Student: The starting design is a nanobody against a chagasin domain-containing protein (proteinase inhibitor I42) from Deinococcus.

Target: MKRIILLLSLPFATLLSSATTPPVVEAHALAHTFGGVLLQASFLPRGRDNLTGVWYEGGHAKLMRCSPRCEVIKKVPLEGPLMIGQDSTYRVVMAGSFRSGQRLKVMLRFDDLQLVTLTVPVND

Starting design: EVQLLESGGGLVQPGGSLRLSCAASGFTFSSSAMSWVRQAPGKGPEWVSGILDDPDLIYYADSVQGRFTISRDNSKNTLYLQMNSLRAEDTAVYYCARLRVIRISPSTAFYTIASRGQGTLVTVSS

Predicted structure:
């Protein structure tokens, strides 16, 4: 077991096994904001991780750090449970026109080739 | 049997272009999520780009956004990566990957690599 299984855990071959532990994501809504919507969600990582990108139907979201001014960042550190929303330090913002009640498909990329997709409603 | 065969790699100068192809067989290509993953020497693997099983979801790594274009031709069962404005840091082995979707709930899915090819080497050198 150990000898052959360890060979199967070589860097590229282990992508299949290591990609089975993404952060637990609970998306609540997309809230209207100036110029678009922002994601209201909670993240429960299984160790240190980063949110490295967010895409939605027809677009690429901006990751922001607001403290107190907002700046675009390349990744959101996930060192423990994190909640994001309208008043949080870290934000995920999507530009454009969105209808209340519209369901938007959102793709989240994490470290180590972890991908999660969500279908999230736009708030009233 | 799933087969993925990459081609089109080679040596190119910075600023140059290459087009990678991935010939696919052994599965329903048109409904499958597909991706390009690269591994530079001494580095871990990195997502480059992907087309998910929802064709409206296409993504690119920040480092390649605006320079690379993923596309597919379902009539030829072929995935493509057009790489323009190549830089030294794009030097890597490029793998075509078929993704497996694992549905956690009606609104949440997780993607893993189900199969990949042997890769094609791209070297960008001045």
């Amino acid at each position: 077991m150990k000898r052959i299984i360890l060979l199967l855990s070589l860097p590229f071959a282990t992508l299949l096994s290591s990609a089975t532990t993404p952060p637990v994501v609970e998306a609540h809504a997309l809230a209207h904001t100036f110029g678009g919507v922002l994601l209201q969600a909670s993240f429960l990582p299984r160790g240190r991780d980063n949110l490295t990108g967010v895409w939605y139907e027809g677009g690429h979201a901006k990751l922001m750090r607001c403290s107190p001014r907002c700046e675009v960042i390349k990744k959101v550190p996930l060192e423990g449970p994190l909640m994001i929303g309208q008043d949080s330090t870290y934000r995920v913002v999507m530009a454009g026109s969105f209808r209340s009640g519209q369901r938007l498909k959102v793709m989240l990329r994490f470290d180590d080739l972890q991908l999660v997709t969500l279908t999230v409603p736009v708030n009233d | 049997e799933v087969q993925l065969l990459e081609s089109g790699g080679g040596l190119v100068q910075p600023g140059g272009s290459l087009r990678l192809s991935c010939a696919a067989s052994g599965f329903t290509f048109s409904s499958s999520a597909m991706s390009w993953v690269r591994q530079a020497p001494g580095k871990g693997p990195e997502w480059v780009s992907g087309i998910l099983d929802d064709p409206d979801l296409i993504y690119y790594a920040d480092s390649v956004q605006g320079r690379f274009t993923i596309s597919r031709d379902n009539s030829k069962n072929t995935l493509y990566l057009q790489m323009n404005s190549l830089r030294a840091e794009d030097t890597a082995v490029y793998y075509c990957a078929r993704l497996r979707v694992i549905r956690i709930s009606p609104s949440t899915a997780f993607y893993t690599i189900a199969s990949r090819g042997q890769g094609t080497l791209v070297t960008v050198s001045s």

How does it sit?

Tutor: Structures and outcomes here are all computed, with nothing measured in a lab. Numbering is sequential along each chain, not by an antibody scheme. CDR3 pairs backbone to backbone with a target strand at L115, T117 and T119. CDR2 meets target W55, K105 and M107, while the framework covers target L113 and the helix bearing F12.

Student: In CDR2, D54 forms a salt bridge with target K105. What is the verdict on D54N: tighter, looser or the same binding?

Tutor: Looser, by prediction. Neutral asparagine only grazes K105, so the lost charge pairing is the likely cost.

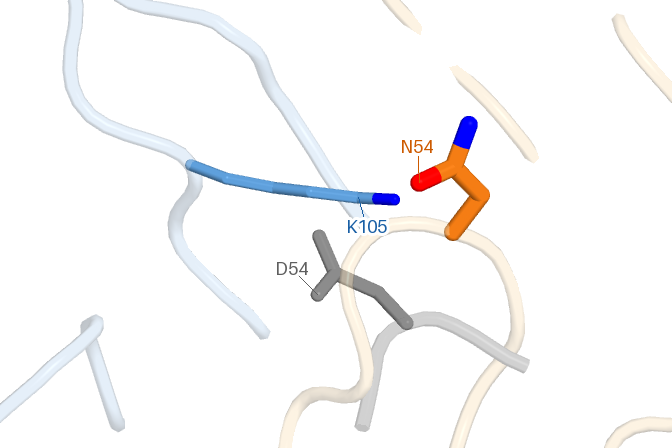
D54N beside target K105, with the old side chain gray, the new one orange and target residues blue. Each close-up shows one of several predicted models, with close polar atoms joined by dashes; the text follows the consensus of the predictions, so the two can differ.

Student: In CDR3, Y111 pairs with target L115's backbone and lies against L115 and T117. Is Y111R expected to increase affinity?

Tutor: No, a large decrease is expected. No reliable pose emerges, but a flexible, charged side chain probably suits that largely nonpolar patch less than a ring.

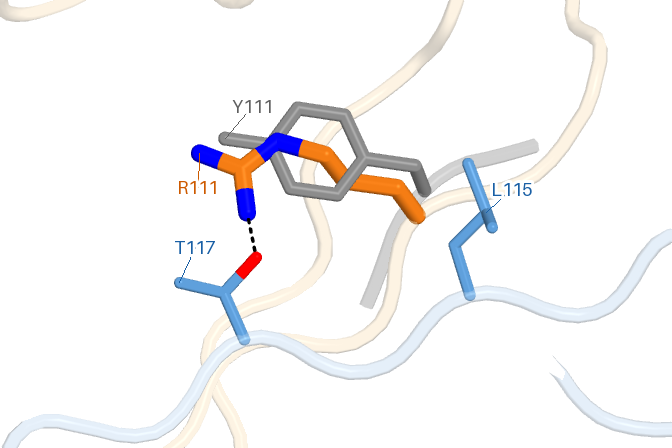
Y111R beside target L115 and T117.

Student: I58Q/L99I/S107H/Y111V changes that tyrosine, two residues without steady contacts, and S107, which pairs with target T119's backbone. Does it make a better binder?

Tutor: No, a far worse one is predicted, with no dependable pose. Losing the ring is a plausible cause, though no mutation is isolated.

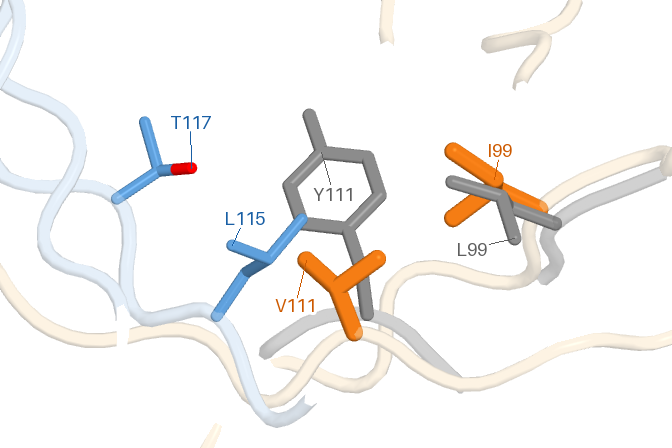
Y111V and L99I with target L115 and T117.

Student: I113 in CDR3 rests on target L16. Is I113L expected to enhance or reduce affinity?

Tutor: It is expected to enhance it, and becomes the running best. Leucine touches both target F12 and L16, so its different branching may fit the hydrophobic helix better.

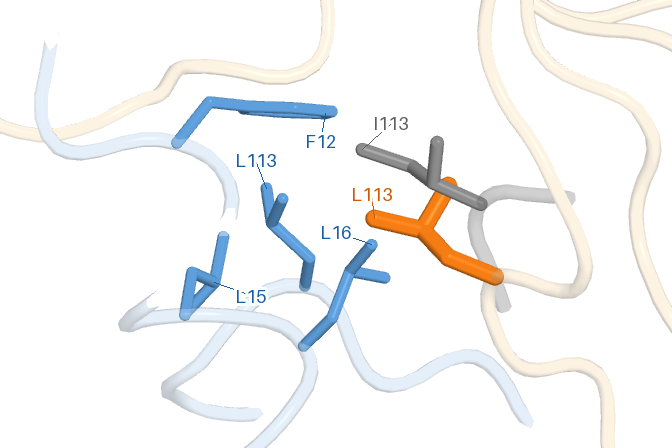
Binder I113L among target F12, L15, L16 and L113.

Student: L99 and I102 lack steady contacts, A109 pairs with target T117's backbone, and F110 touches target P22. Is L99M/I102T/A109S/F110Y tighter, looser or the same?

Tutor: Predicted tighter, so all four carry forward. Y110 adds target V116, and the binder's L113 now meets the target's L113. S109 keeps the backbone bond, while M99 and T102 remain unengaged. Extra packing may explain the gain, but no single mutation earns the credit.

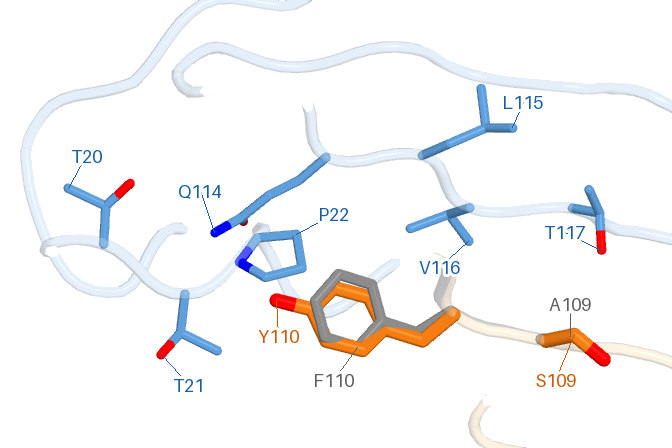
F110Y and A109S near target P22, V116 and T117.

Student: D54G/S109Y/Y110F/Y111R changes the partner of target K105 and three residues along the target strand. Should affinity rise?

Tutor: No, a steep fall is expected, and the pose is uncertain. Y111R, already damaging alone, is the leading suspect.

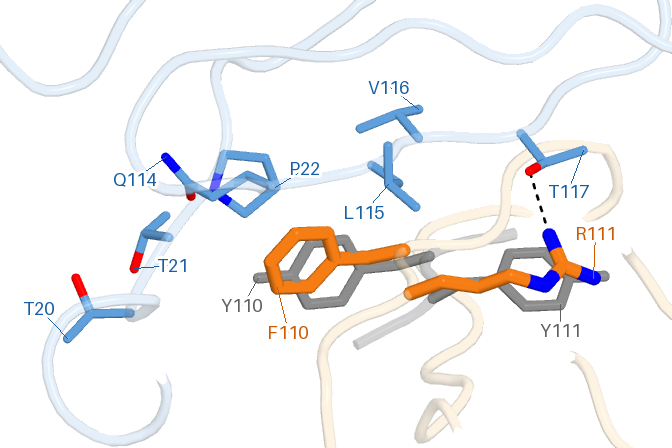
Y110F and Y111R near target P22, L115 and T117.

Student: L52 touches target M107 and L115, and L57 touches target K105 and M107. Binder L113 meets target F12, L16 and L113, while A114 has no steady partner. Does L52G/L57F/L113I/A114E improve the binder?

Tutor: No, it is predicted to be far worse, without a trustworthy pose. Removing a hydrophobic side chain at 52 and undoing I113L could both contribute.

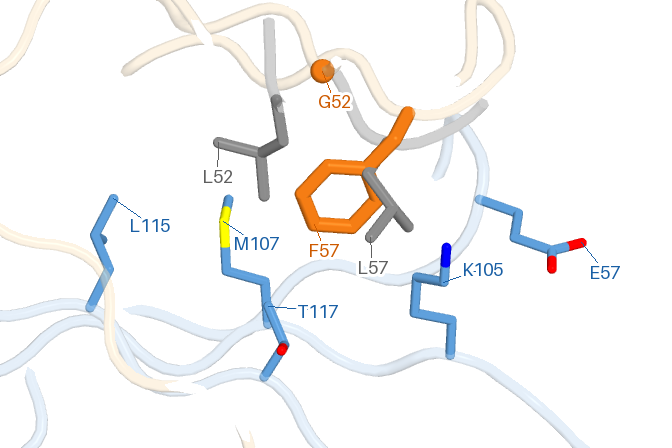
L57F and L52G near target K105, M107 and L115.

Student: Is A114E alone, at that unengaged position, expected to be enhancing or reducing?

Tutor: Expected to be neither, so the running best stands. Glutamate merely brushes target L16, which suggests the previous candidate's loss involves its other mutations.

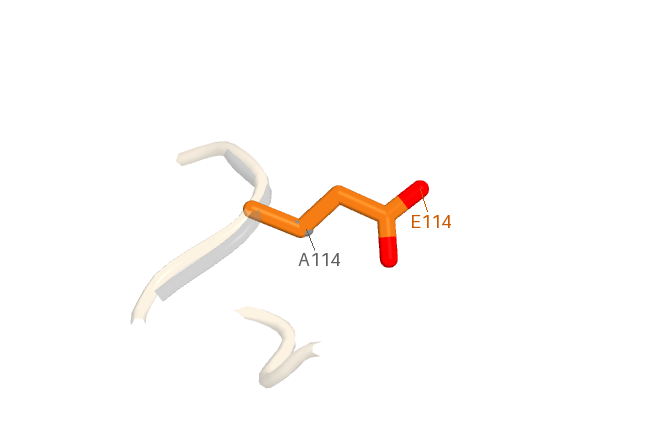
A114E, with no target residue close enough to draw.

Student: T112 in CDR3 lightly touches target L113 and Q114. What is the verdict on T112Y?

Tutor: Looser, as modelled. Tyrosine lies against target P22 and Q114, and binder Y110 gains a hydrogen bond to target P23's backbone. These added contacts do not explain the loss.

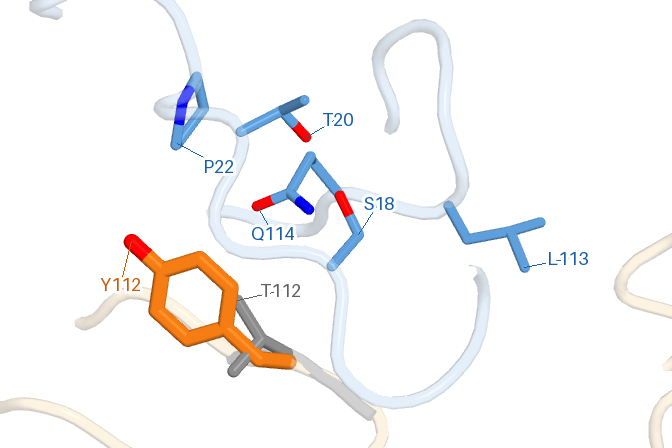
T112Y near target P22, L113 and Q114.

Student: S107G/S109N/Y110L/L113V alters two strand-pairing serines, the tyrosine on target P22 and V116, and the leucine on the helix. Is an affinity increase expected?

Tutor: No, little change is expected, and it is not kept. G107 loses its backbone bond, N109 retains its own, L110 holds target P22 and V113 holds target F12. The surviving contacts apparently suffice.

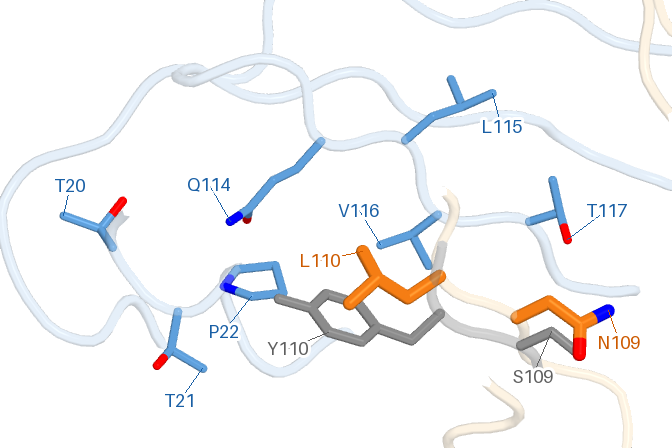
Y110L and S109N near target P22, V116 and T117.

Student: Does Y110M, replacing only the ring on target P22 and V116, make a better binder?

Tutor: No, it is predicted to be no different, so tyrosine stays. Methionine keeps P22 but loses V116, suggesting that contact is dispensable.

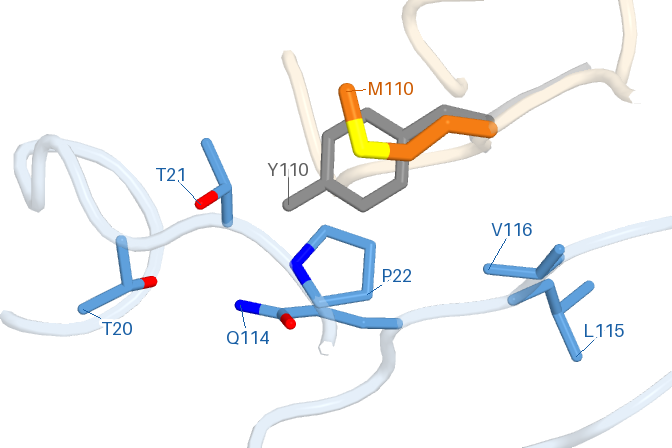
Y110M near target P22 and V116.

Student: L57 sits on target K105 and M107, and Y111 on target L115 and T117. Is L57D/Y111L expected to enhance or reduce affinity?

Tutor: To reduce it greatly, by prediction. D57 forms a salt bridge with K105 but leaves M107, and L111 keeps tyrosine's partners. Binder L52 also loses target M107 and L115. Poorer hydrophobic coverage may outweigh the new charge pair, though either mutation could be responsible.

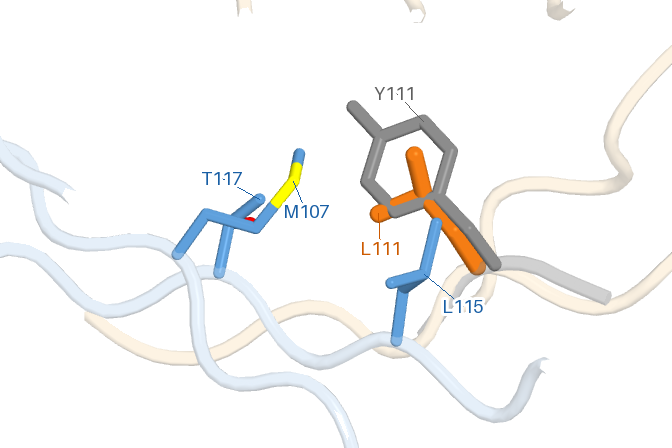
Y111L near target M107, L115 and T117.

Student: Y59 lies on target W55 and M107, and T108 on target L118. Changing both along with the two CDR3 tyrosines, is Y59L/T108L/Y110L/Y111S tighter, looser or the same?

Tutor: Far looser is the prediction, with no settled pose. That fits the other replacements of Y111, although losing the ring at 59 may also matter.

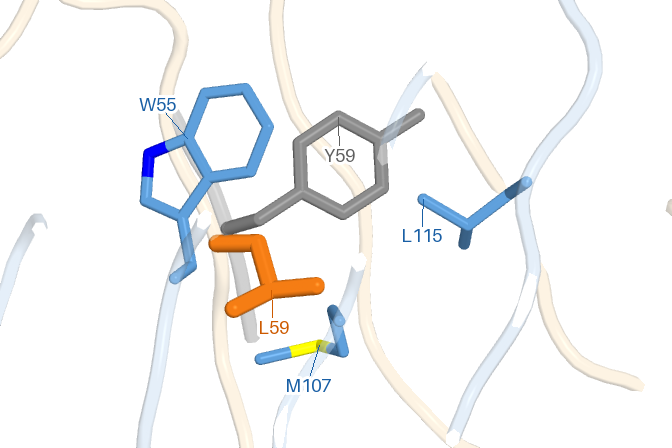
Y59L laid onto the earlier design's pose, near target W55, M107 and L115.

Student: L52E/L113I changes the leucine on target M107 and L115 and the one on the helix. Is it expected to raise affinity?

Tutor: No, a large drop is expected. The pose shifts: E52 forms a salt bridge with target K105, binder D54 loses its own, and I113 has no steady contact. The binder seems to trade one charge pair for another while sacrificing packing.

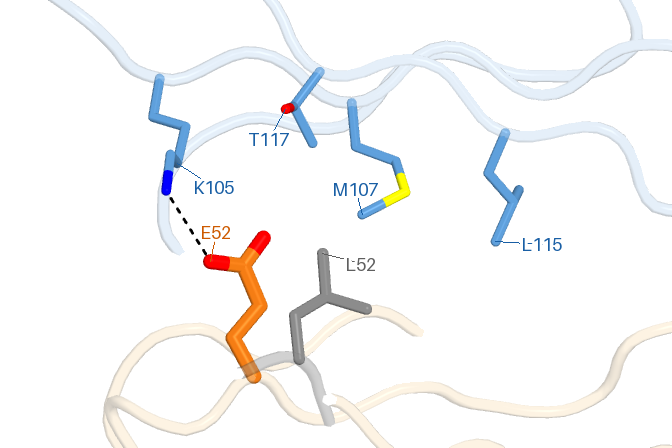
L52E near target K105, M107, L115 and T117.

Student: M99 has no steady partner, and Y110 touches target P22 and V116. Does M99Y/Y110S make a better binder?

Tutor: Yes, a far better one is predicted, and it becomes the running best. Y99 hydrogen-bonds to target L113's backbone and rests against target L115, while S110 keeps P22. Framework W47 also gains target W55 and M107. Tyrosine's reach and hydroxyl offer a plausible explanation, but neither mutation appears alone.

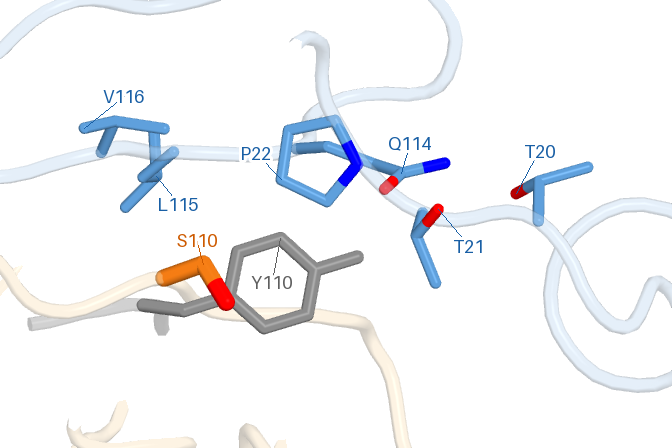
Y110S near target P22 and V116.

Student: Is Y59W, enlarging the ring on target W55 and M107, expected to be enhancing or reducing?

Tutor: Neither is expected, so Y59 stays. Tryptophan adds target Y56 and V106, but binder W47 loses target R109 and L113. The gains and losses may cancel.

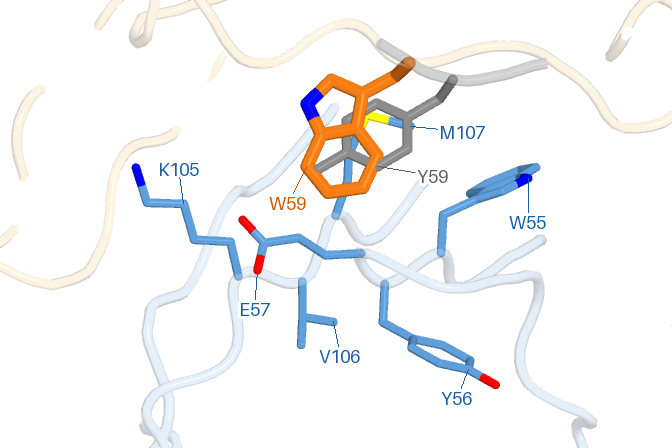
Y59W near target W55, Y56, V106 and M107.

Student: A33 in CDR1 has no steady contact, while D54, S109 and S110 meet target K105, T117 and P22 respectively. What is the verdict on A33G/D54N/S109A/S110T?

Tutor: About the same predicted binding, so it is not kept. A109 and T110 preserve their contacts, and G33 makes none. Binder positions 54 and 56 both lose salt bridges to K105, while binder L113 regains target L16. The earlier cost of D54N may depend on context or be offset here.

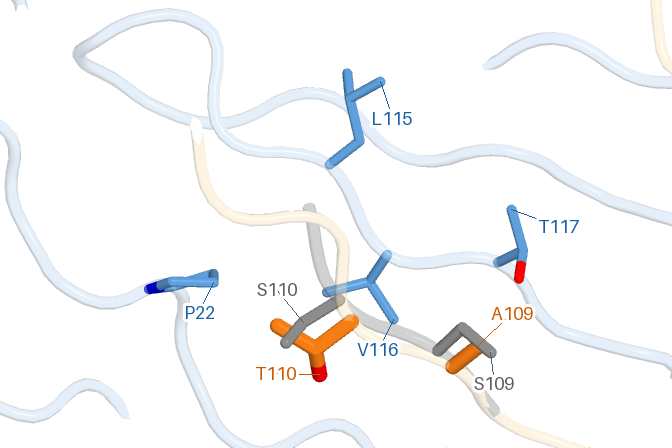
S109A and S110T near target P22, V116 and T117.

Student: Which design is best overall?

Tutor: The one carrying L99Y/I102T/A109S/F110S/I113L. It is predicted to bind far better than the start, with a confidently modelled interface.

Final design: EVQLLESGGGLVQPGGSLRLSCAASGFTFSSSAMSWVRQAPGKGPEWVSGILDDPDLIYYADSVQGRFTISRDNSKNTLYLQMNSLRAEDTAVYYCARYRVTRISPSTSSYTLASRGQGTLVTVSS

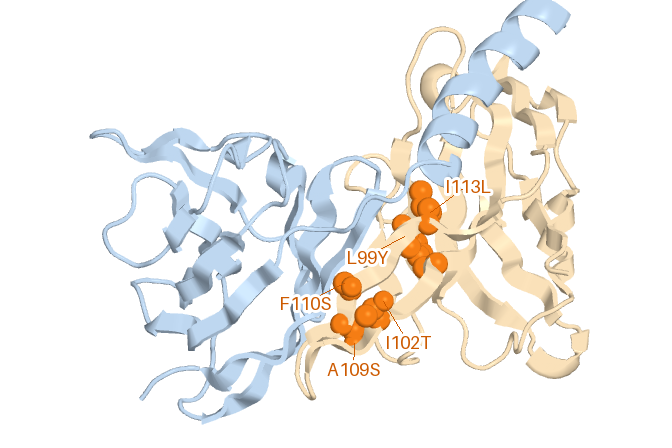
The whole final complex, target pale blue and binder pale orange, with side chains that differ from the start as orange spheres.

Student: What does this target want from a binder?

Tutor: The predictions favor a CDR3 paired with the target strand through binder positions 107, 109 and 111, with tyrosines at 99 and 111 against target L115. They prefer leucine to isoleucine at binder 113. Around these, framework V37, P45 and Y95 cover target F12, and aromatic W47 and Y59 cover target W55 and M107. Acidic D54 and D56 pair with target K105, though those bridges are not always needed. Position 109 accepts alanine, serine or asparagine, and 110 needs no ring.

The predictions disfavor tyrosine at 112 and every candidate that replaces Y111. They also disfavor replacing L52 or L57, even with acids that reach target K105, although that evidence comes only from combined mutations.